The target is a MarR family transcriptional regulator from Sphaerisporangium, possibly a single domain of it: MTGPPPLPHAVLRLIEIQVAMLERRYPGWEITRLMTREGVPGGWLARRRTAVTHSQRVAGVLRDLVRDDAVDLVVALEVQGEIERAMGCVPRQAGRGDGP

The starting binder is a 121-residue nanobody (VHH): QVQLVESGGGLVQAGGSLRLSCAASGFTLDYYTVHWYRQAPGKEREWVAAIGWFTGLTHYADSVKGRFTISRDNAKNTVYLQMNSLKPEDTAVYYCNVRPSVARRPGEQYWGQGTQVTVSS

This is the structural model for those sequences.
């Protein structure tokens, strides 16, 4: 019989809420709270749902993020978003268009 | 022996409805979050909806919000996706995915084989 992780029910509800909130805010990522083999909460994992290309890796796009706490994970996720936006930017227009 | 089996797909006219089922055998859906994903030809797999175990909370992608409803029947070890007001853009293979919010190692999850939904204009 499979049972829940060896944590209080209230803690499991909180973790499920935290994971759902993070996945809703970062929909390209699967979020997991990791347990150690001793059954205590370890770190947080975020894993992209899609493969990362070589050119993306060169630009700093990572497939996996592992952090000790949720705040650090959020910071890492935000940095990844900035890198992706920088890769997707359209070329900057020349000045005001009248610079003959 | 462990399986997730989607069913309920088919051909439907735009504006119609379908109900997908995802039934687990060889293990229980207890303690897992269940997701629906879809993949149209030539596109990346897209998340559609999720339902939690401990909270029972439901979540939806913006593209389906208000039209799709995810639910679970724990006695039947089954999750459903009720799809209303279907559009041709909803045409895809729909997959269920089962994963825990808390895991001892990365990648602990199960996928079904998929069920085809085709919405004719």
């Amino acid at each position: 019989m499979t049972g829940p992780p060896p944590l209080p029910h209230a803690v499991l509800r909180l973790i499920e809420i935290q994971v759902a909130m993070l996945e809703r805010r970062y929909p390209g990522w699967e979020i997991t709270r990791l347990m150690t083999r001793e059954g205590v909460p370890g770190g947080w994992l975020a894993r992209r749902r899609t493969a990362v290309t070589h050119s993306q890796r060169v630009a700093g796009v990572l497939r996996d993020l592992v952090r000790d706490d949720a705040v650090d994970l959020v910071v890492a996720l935000e940095v990844q978003g900035e890198i992706e936006r920088a890769m997707g930017c359209v070329p900057r227009q020349a000045g005001r268009g009248d610079g003959p | 022996q462990v399986q997730l089996v989607e069913s309920g797909g088919g051909l439907v006219q735009a504006g119609g409805s379908l109900r997908l089922s995802c039934a687990a055998s060889g293990f229980t859906l207890d303690y897992y979050t269940v997701h629906w994903y879809r993949q149209a030809p030539g596109k990346e797999r897209e998340w559609v909806a999720a339902i939690g175990w401990f909270t029972g909370l439901t979540h939806y992608a913006d593209s389906v919000k208000g039209r799709f409803t995810i639910s679970r029947d724990n006695a039947k070890n089954t999750v459903y996706l009720q799809m209303n007001s279907l559009k041709p853009e909803d045409t895809a293979v729909y997959y269920c995915n089962v994963r825990p919010s808390v895991a001892r190692r990365p990648g602990e999850q199960y996928w079904g084989q998929g069920t085809q939904v085709t919405v004719s204009s």

The site spans a target helix bearing Glu16, Val19 and Glu23 and a neighbouring strand running from Glu30 to Met35. The nanobody's CDR2 lies against the helix, while CDR3 pairs with the strand through backbone hydrogen bonds. Numbering is sequential along each chain. All structures and outcomes here are computed predictions, and no binding has been measured. Substitutions are made in the binder, each trial on the baseline, meaning the best design so far.

Trial 1 combines Ser101→Tyr and Gly107→Tyr in CDR3, and the modelled interface improves. Tyr101 keeps the backbone hydrogen bond to target Arg33 and extends its packing from target Val19 to Ile15 and Glu16. Gly107 only grazes target Arg47, whereas Tyr107 rests on target Thr32 and Leu45. Added buried surface may explain the gain, though neither ring can be credited alone. Both enter the baseline.

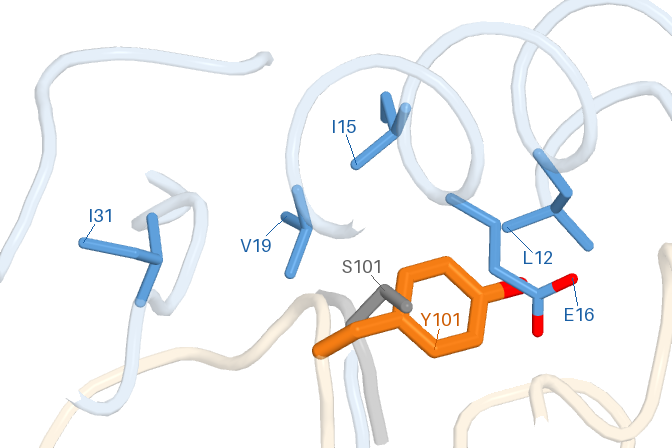
Ser101→Tyr beside target Ile15, Glu16 and Val19, with the old side chain in gray, the new one in orange and target residues in blue. Each close-up shows one of several predicted models, with close polar atoms joined by dashes; a bond that most other predictions lack is treated as absent in the text.

Trial 2, Thr58→Gln in CDR2 with Arg105→Ile in CDR3, leaves predicted binding about the same. Residue 58 bonds to target Arg24 through its backbone, which either side chain allows, and isoleucine lies against target Leu34 as arginine does. Neither is retained.

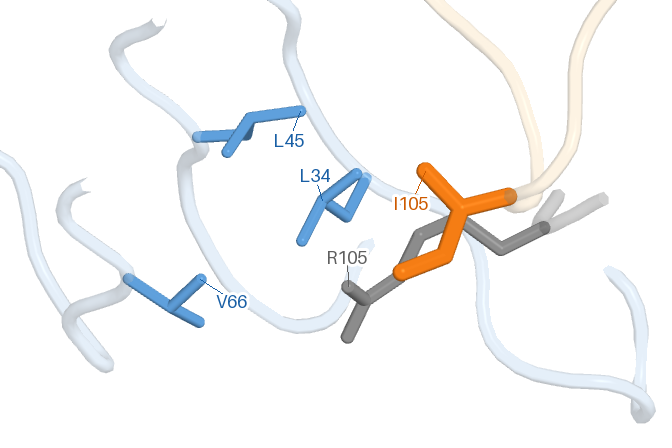
Arg105→Ile with target Leu34, Leu45 and Val66.

In trial 3, Tyr31→Lys in CDR1 and Trp53→Lys in CDR2 are predicted to weaken binding sharply. Tyr31 packs against target Pro4 and Leu12 and hydrogen-bonds to the Pro5 backbone, and the Trp53 backbone bonds to target Glu16. The variant has no reliable pose. Flexible, charged lysines may be poor stand-ins for these rings, and both are discarded.

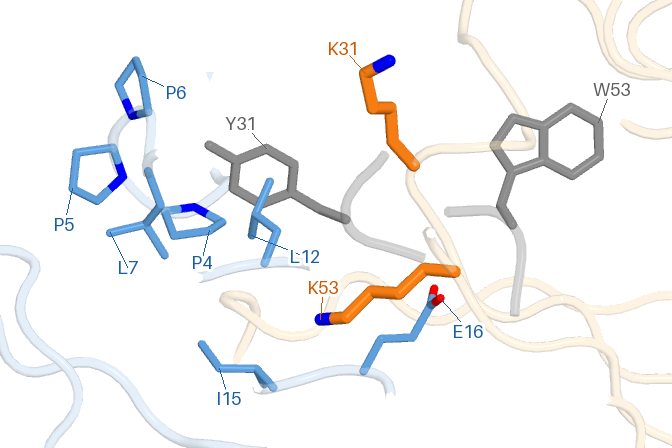
Tyr31→Lys and Trp53→Lys overlaid on the baseline pose, near target Pro4, Pro5, Leu12 and Glu16.

Trial 4 tests Arg99→Glu in CDR3, which underperforms by a wide margin in silico. Arg99 forms salt bridges with target Glu23 and Glu30 and hydrogen bonds with target Thr32 and the Ile31 backbone. The variant cannot be placed with confidence, plausibly because a carboxylate is repelled by this acidic patch. Arg99 stays.

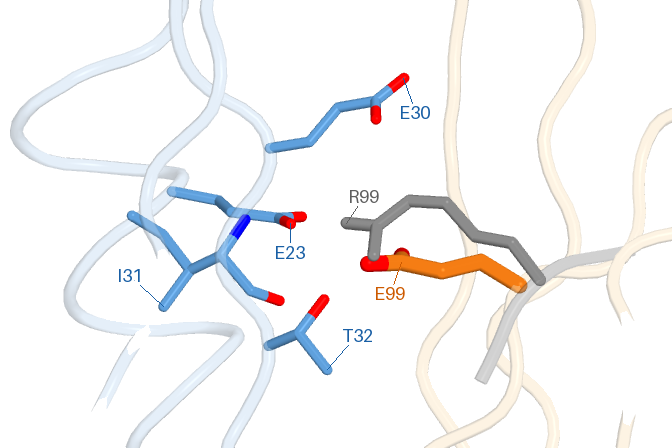
Arg99→Glu overlaid on the baseline pose, among target Glu23, Glu30, Ile31 and Thr32.

With Arg104→Pro in CDR3, trial 5 performs on a par with the baseline. Arginine's hydrogen bond to the target Gly3 backbone and its packing on target Pro5 and Met35 give way to a contact with target Met1. Those interactions appear dispensable, but proline is not adopted.

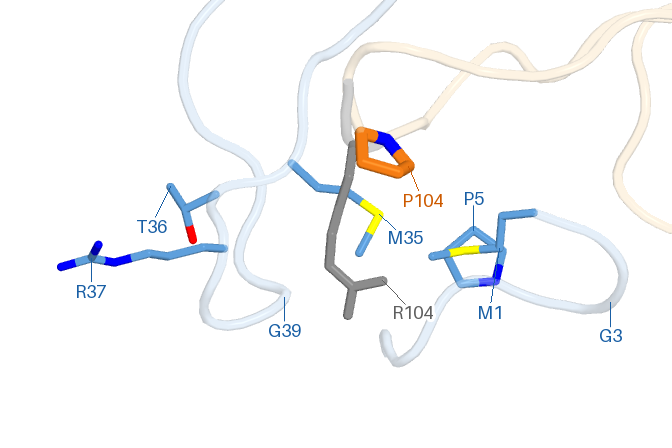
Arg104→Pro near target Met1, Gly3, Pro5 and Met35.

Trial 6 pairs Asp30→Asn in CDR1 with Arg99→Glu, and the variant is far less likely to bind, by the model. Asp30 only brushes target His9 and Leu12, and again no dependable pose emerges. The charge reversal does this on its own in trial 4, so little is learned about Asn30. Both are dropped.

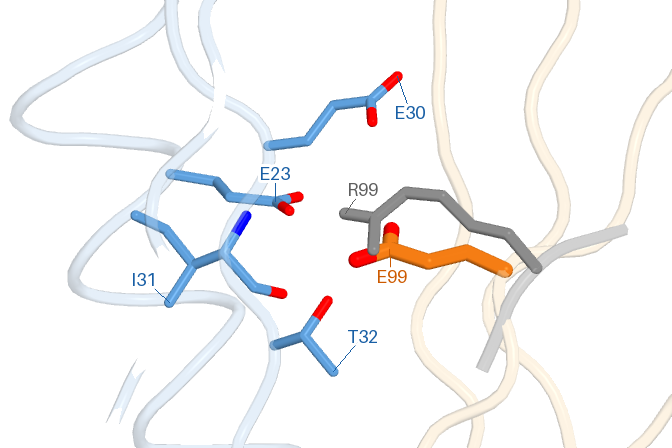
Arg99→Glu overlaid on the baseline pose, with target Glu23, Glu30 and Thr32.

Trial 7, Tyr101→Val, makes no appreciable difference in silico. Valine still packs on target Ile15 and Glu16, although the contact with target Val19 and the backbone bond to target Arg33 lapse. The ring therefore seems unnecessary here, but the baseline is unchanged.

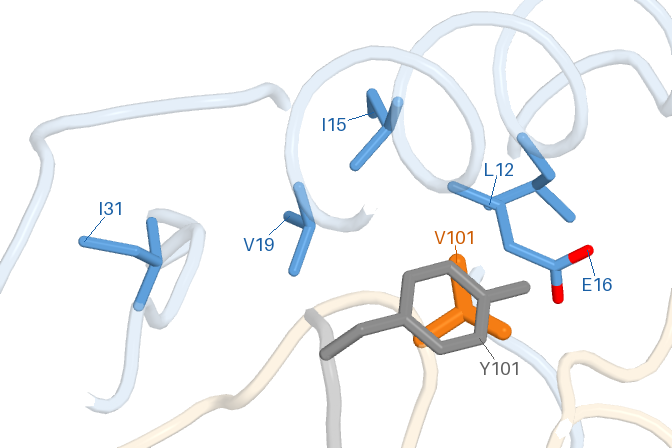
Tyr101→Val against target Ile15, Glu16 and Val19.

In trial 8, Thr55→Ile in CDR2 and Arg104→Asp make the modelled interface deteriorate. Isoleucine preserves the packing on target Arg13, Glu16 and Ile17 but lacks the hydroxyl that bonds to Glu16. Asp104 trades its predecessor's contacts for packing on target Thr36 and a salt bridge to target Arg37. Since position 104 tolerates proline, the lost hydroxyl is a plausible but unisolated cause. Neither is kept.

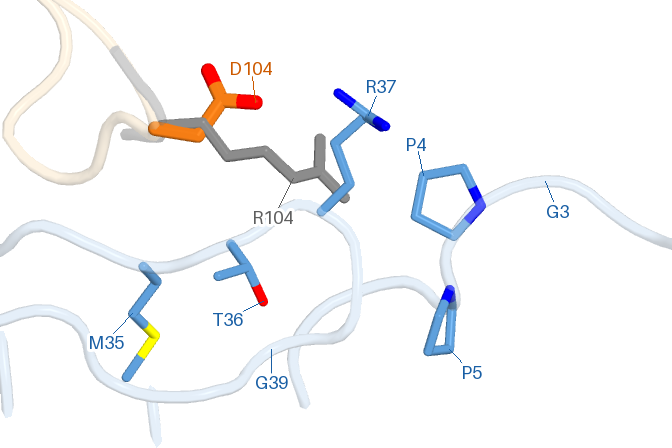
Arg104→Asp near target Met35, Thr36 and Arg37.

Trial 9 introduces Thr33→Asn in CDR1 and Gly52→Arg in CDR2, and the result is predicted to bind better. Thr33 has no consistent contact, whereas Asn33 hydrogen-bonds to target Glu30. Gly52 hardly reaches target Glu16, but Arg52 packs on it and on Val19, forms a salt bridge with target Glu23 and bonds to the target Ile31 backbone. The pose shifts, leaving binder Arg99 paired with target Glu30. Both new side chains offer hydrogen-bond donors to an acidic surface, which probably explains the gain, and both are carried forward.

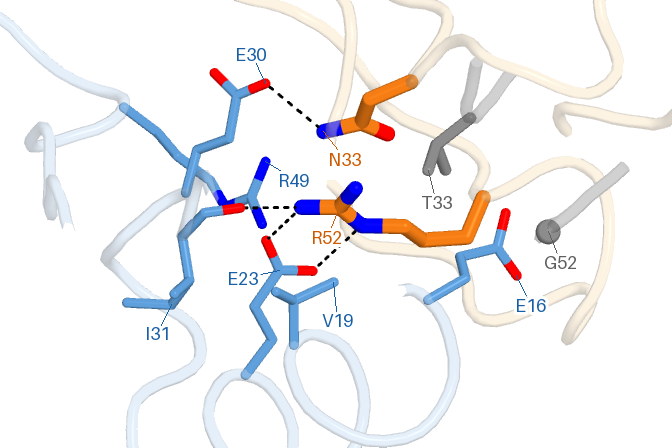
Gly52→Arg and Thr33→Asn with target Glu16, Val19, Glu23, Glu30 and Ile31.

Trial 10, Phe27→Leu in CDR1 with Arg104→Thr, leaves the modelled interface about as good as before. Leu27 gives up a contact with target Met1, while Thr104 settles against target Pro5, Thr36 and Arg37 in place of arginine's glancing contacts. This edge of the site seems permissive. The baseline stands.

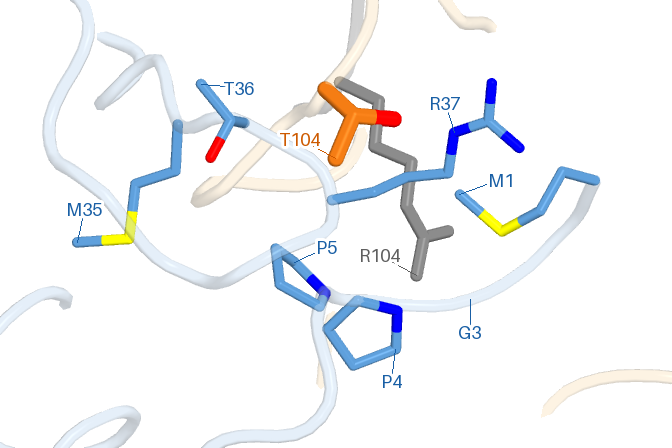
Arg104→Thr near target Pro5, Thr36 and Arg37.

Trial 11 makes Leu57→Ala in CDR2 and Tyr107→Leu, which are predicted to weaken binding. Alanine loses leucine's packing on target Ala20 and Arg24. Leu107 still touches target Arg47 but no longer reaches Leu45 or Asp64. Either loss of packing could be responsible, and neither substitution is retained.

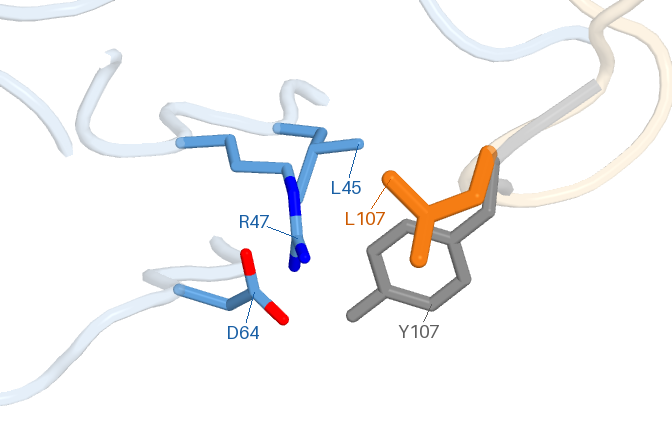
Tyr107→Leu beside target Leu45, Arg47 and Asp64.

The single substitution of trial 12, Arg99→Lys, is predicted to bind much worse. Lysine keeps both the packing and the salt bridge with target Glu30, so the contacts do not explain the drop. Positive charge alone appears insufficient, and the shape of the guanidinium group may matter. Arginine remains.

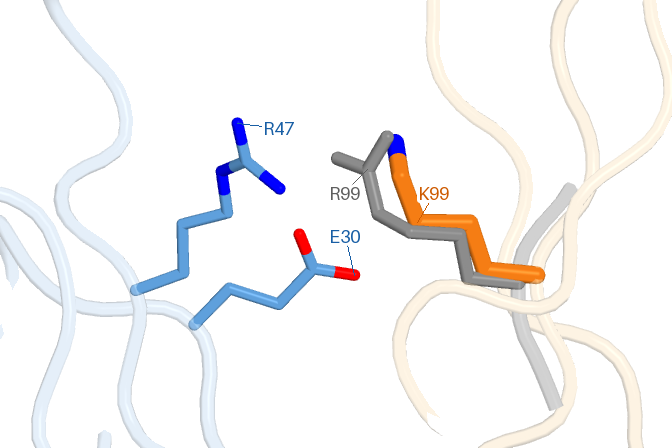
Arg99→Lys with target Glu30 and Arg47.

Trial 13 restores the starting residue with Tyr101→Ser and outperforms the baseline in silico. Tyrosine's packing on target Leu12, Ile15 and Glu16 and its bond to the Leu12 backbone are lost. Serine hydrogen-bonds to target Glu16 and keeps the backbone pairing with target Arg33, while binder Tyr31 gains packing on target Arg13 and Glu16. In the shifted pose, a small polar residue may leave its neighbours more room. Ser101 joins the baseline.

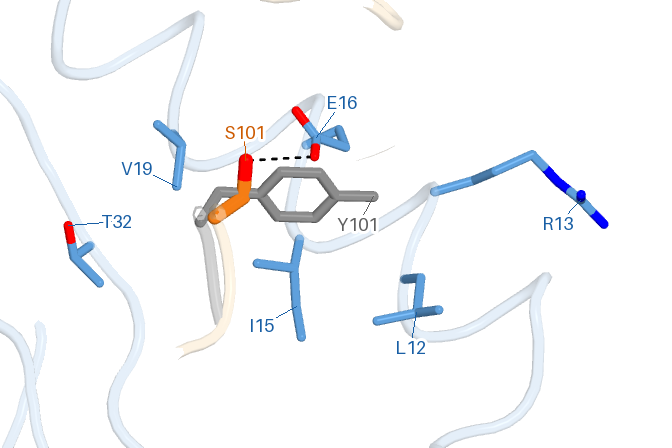
Tyr101→Ser beside target Leu12, Ile15 and Glu16.

With Asn33→Trp and Arg99→Gly in trial 14, the modelled interface deteriorates severely. Both original side chains engage target Glu30, by a hydrogen bond and a salt bridge respectively, and the variant has no trustworthy pose. Removing these partners, or crowding the site with tryptophan, could be the cause. Both substitutions are rejected.

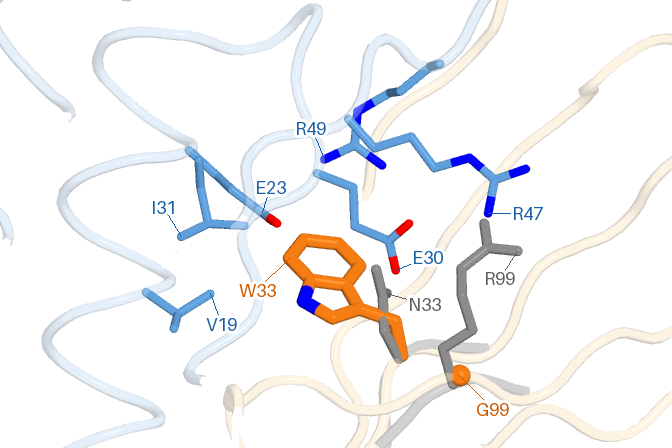
Asn33→Trp and Arg99→Gly overlaid on the baseline pose, near target Glu23, Glu30 and Arg47.

Trial 15, Pro100→His in CDR3, is about as likely to bind as the baseline, by the model. Proline skims target Thr32, and histidine instead packs on target Pro4. The new contact brings no evident benefit and is not carried forward.

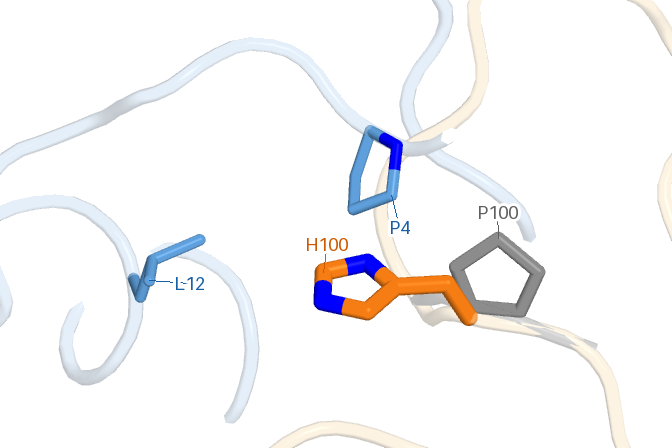
Pro100→His near target Pro4 and Leu12.

Trial 16 repeats Pro100→His alongside Tyr107→Glu, with little change in predicted binding. His100 again meets target Pro4. Tyr107 packs on target Leu45, Arg47 and Asp64 and hydrogen-bonds to Asp64, whereas Glu107 forms a salt bridge with Arg47. As His100 is neutral alone, the ion pair seems to compensate for the ring. The baseline is kept.

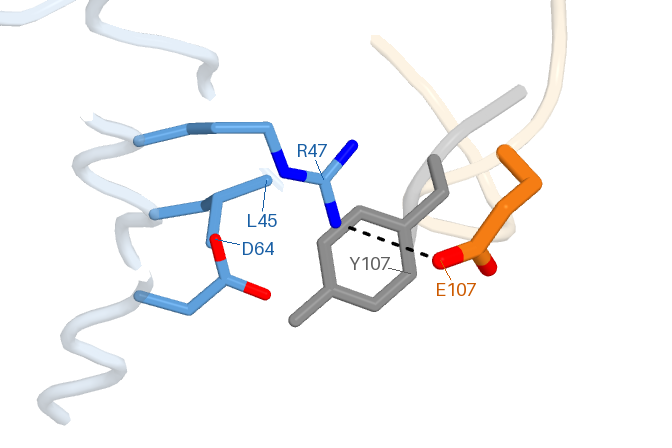
Tyr107→Glu with target Leu45, Arg47 and Asp64.

In trial 17, Arg52→Ile with Ser101→Tyr underperforms heavily in silico. Ile52 touches target Ala20 but loses the salt bridge to target Glu23 and the bond to the Ile31 backbone. Tyr101 again packs along the target helix. The variant differs from the trial 9 design only at position 52 yet trails the baseline by more, which suggests that Arg52 matters in its own right. Neither substitution is kept.

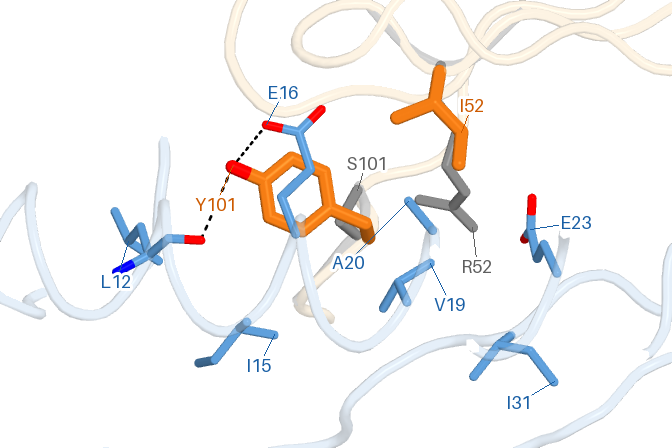
Ser101→Tyr and Arg52→Ile with target Glu16, Val19, Ala20, Glu23 and Ile31.

Trial 18, Tyr31→Thr with Arg99→Asn, is predicted to bind worse. Tyr31 hydrogen-bonds to target His9 and Arg13 and packs along the helix, while threonine reaches only target Leu12. Asn99 holds target Glu30 by a hydrogen bond in place of the salt bridge. Either change may contribute, and the contacts do not show why this pair costs less than Lys99 alone. Both are set aside.

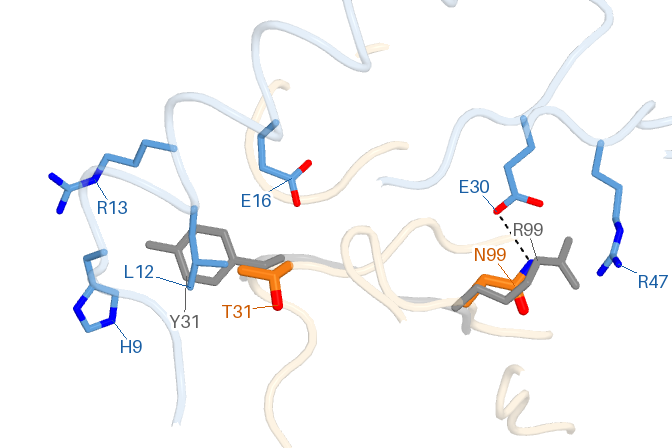
Tyr31→Thr and Arg99→Asn with target His9, Leu12, Arg13 and Glu30.

Trial 19, Leu57→Met, matches the baseline in silico. Methionine covers target Ala20 and Arg24 just as leucine does, consistent with a position that accepts either sizeable hydrophobic side chain. Leu57 is retained.

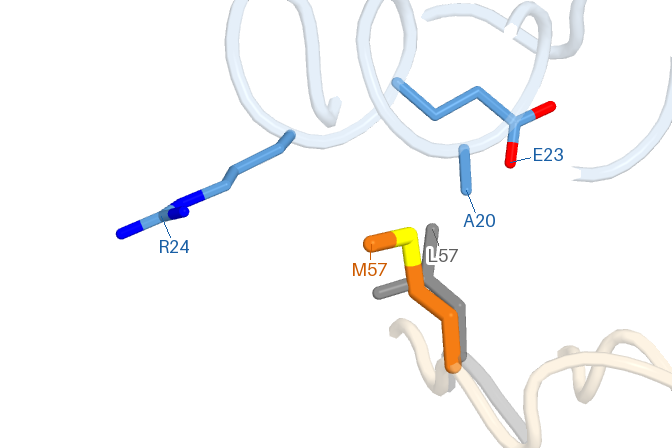
Leu57→Met against target Ala20, Glu23 and Arg24.

The best design overall comes from trial 13 and differs from the start by Thr33→Asn, Gly52→Arg and Gly107→Tyr. It has a confidently modelled interface and is predicted to bind far better than the starting nanobody: QVQLVESGGGLVQAGGSLRLSCAASGFTLDYYNVHWYRQAPGKEREWVAAIRWFTGLTHYADSVKGRFTISRDNAKNTVYLQMNSLKPEDTAVYYCNVRPSVARRPYEQYWGQGTQVTVSS

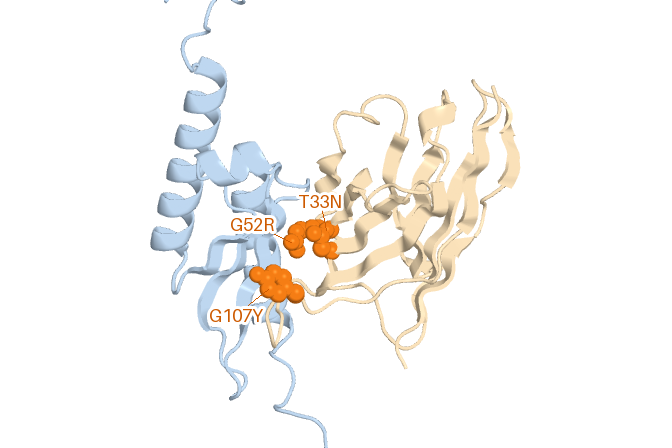
The final complex, with the target in pale blue, the binder in pale orange and side chains that differ from the start as orange spheres.

For this target, the predictions favor a binder that satisfies the acidic patch: Arg52 facing target Glu23, and Arg99 with a donor such as Asn33 facing target Glu30. Along the helix they favor an aromatic Tyr31 near target His9 and Arg13, a small polar Ser101 at target Glu16, and leucine or methionine at binder position 57 over target Ala20 and Arg24. Backbone pairing of binder residues 101 and 103 with the target strand persists from start to finish. Binder position 107 can meet target Arg47 with either tyrosine or glutamate, and positions 27, 58, 100, 104 and 105 appear tolerant. The predictions most strongly disfavor replacing Arg99, even with lysine. They also count against a hydrophobic residue at 52 and, less certainly because these substitutions come in pairs, against losing the Tyr31 ring, removing the Thr55 hydroxyl or trimming the packing at 57 and 107.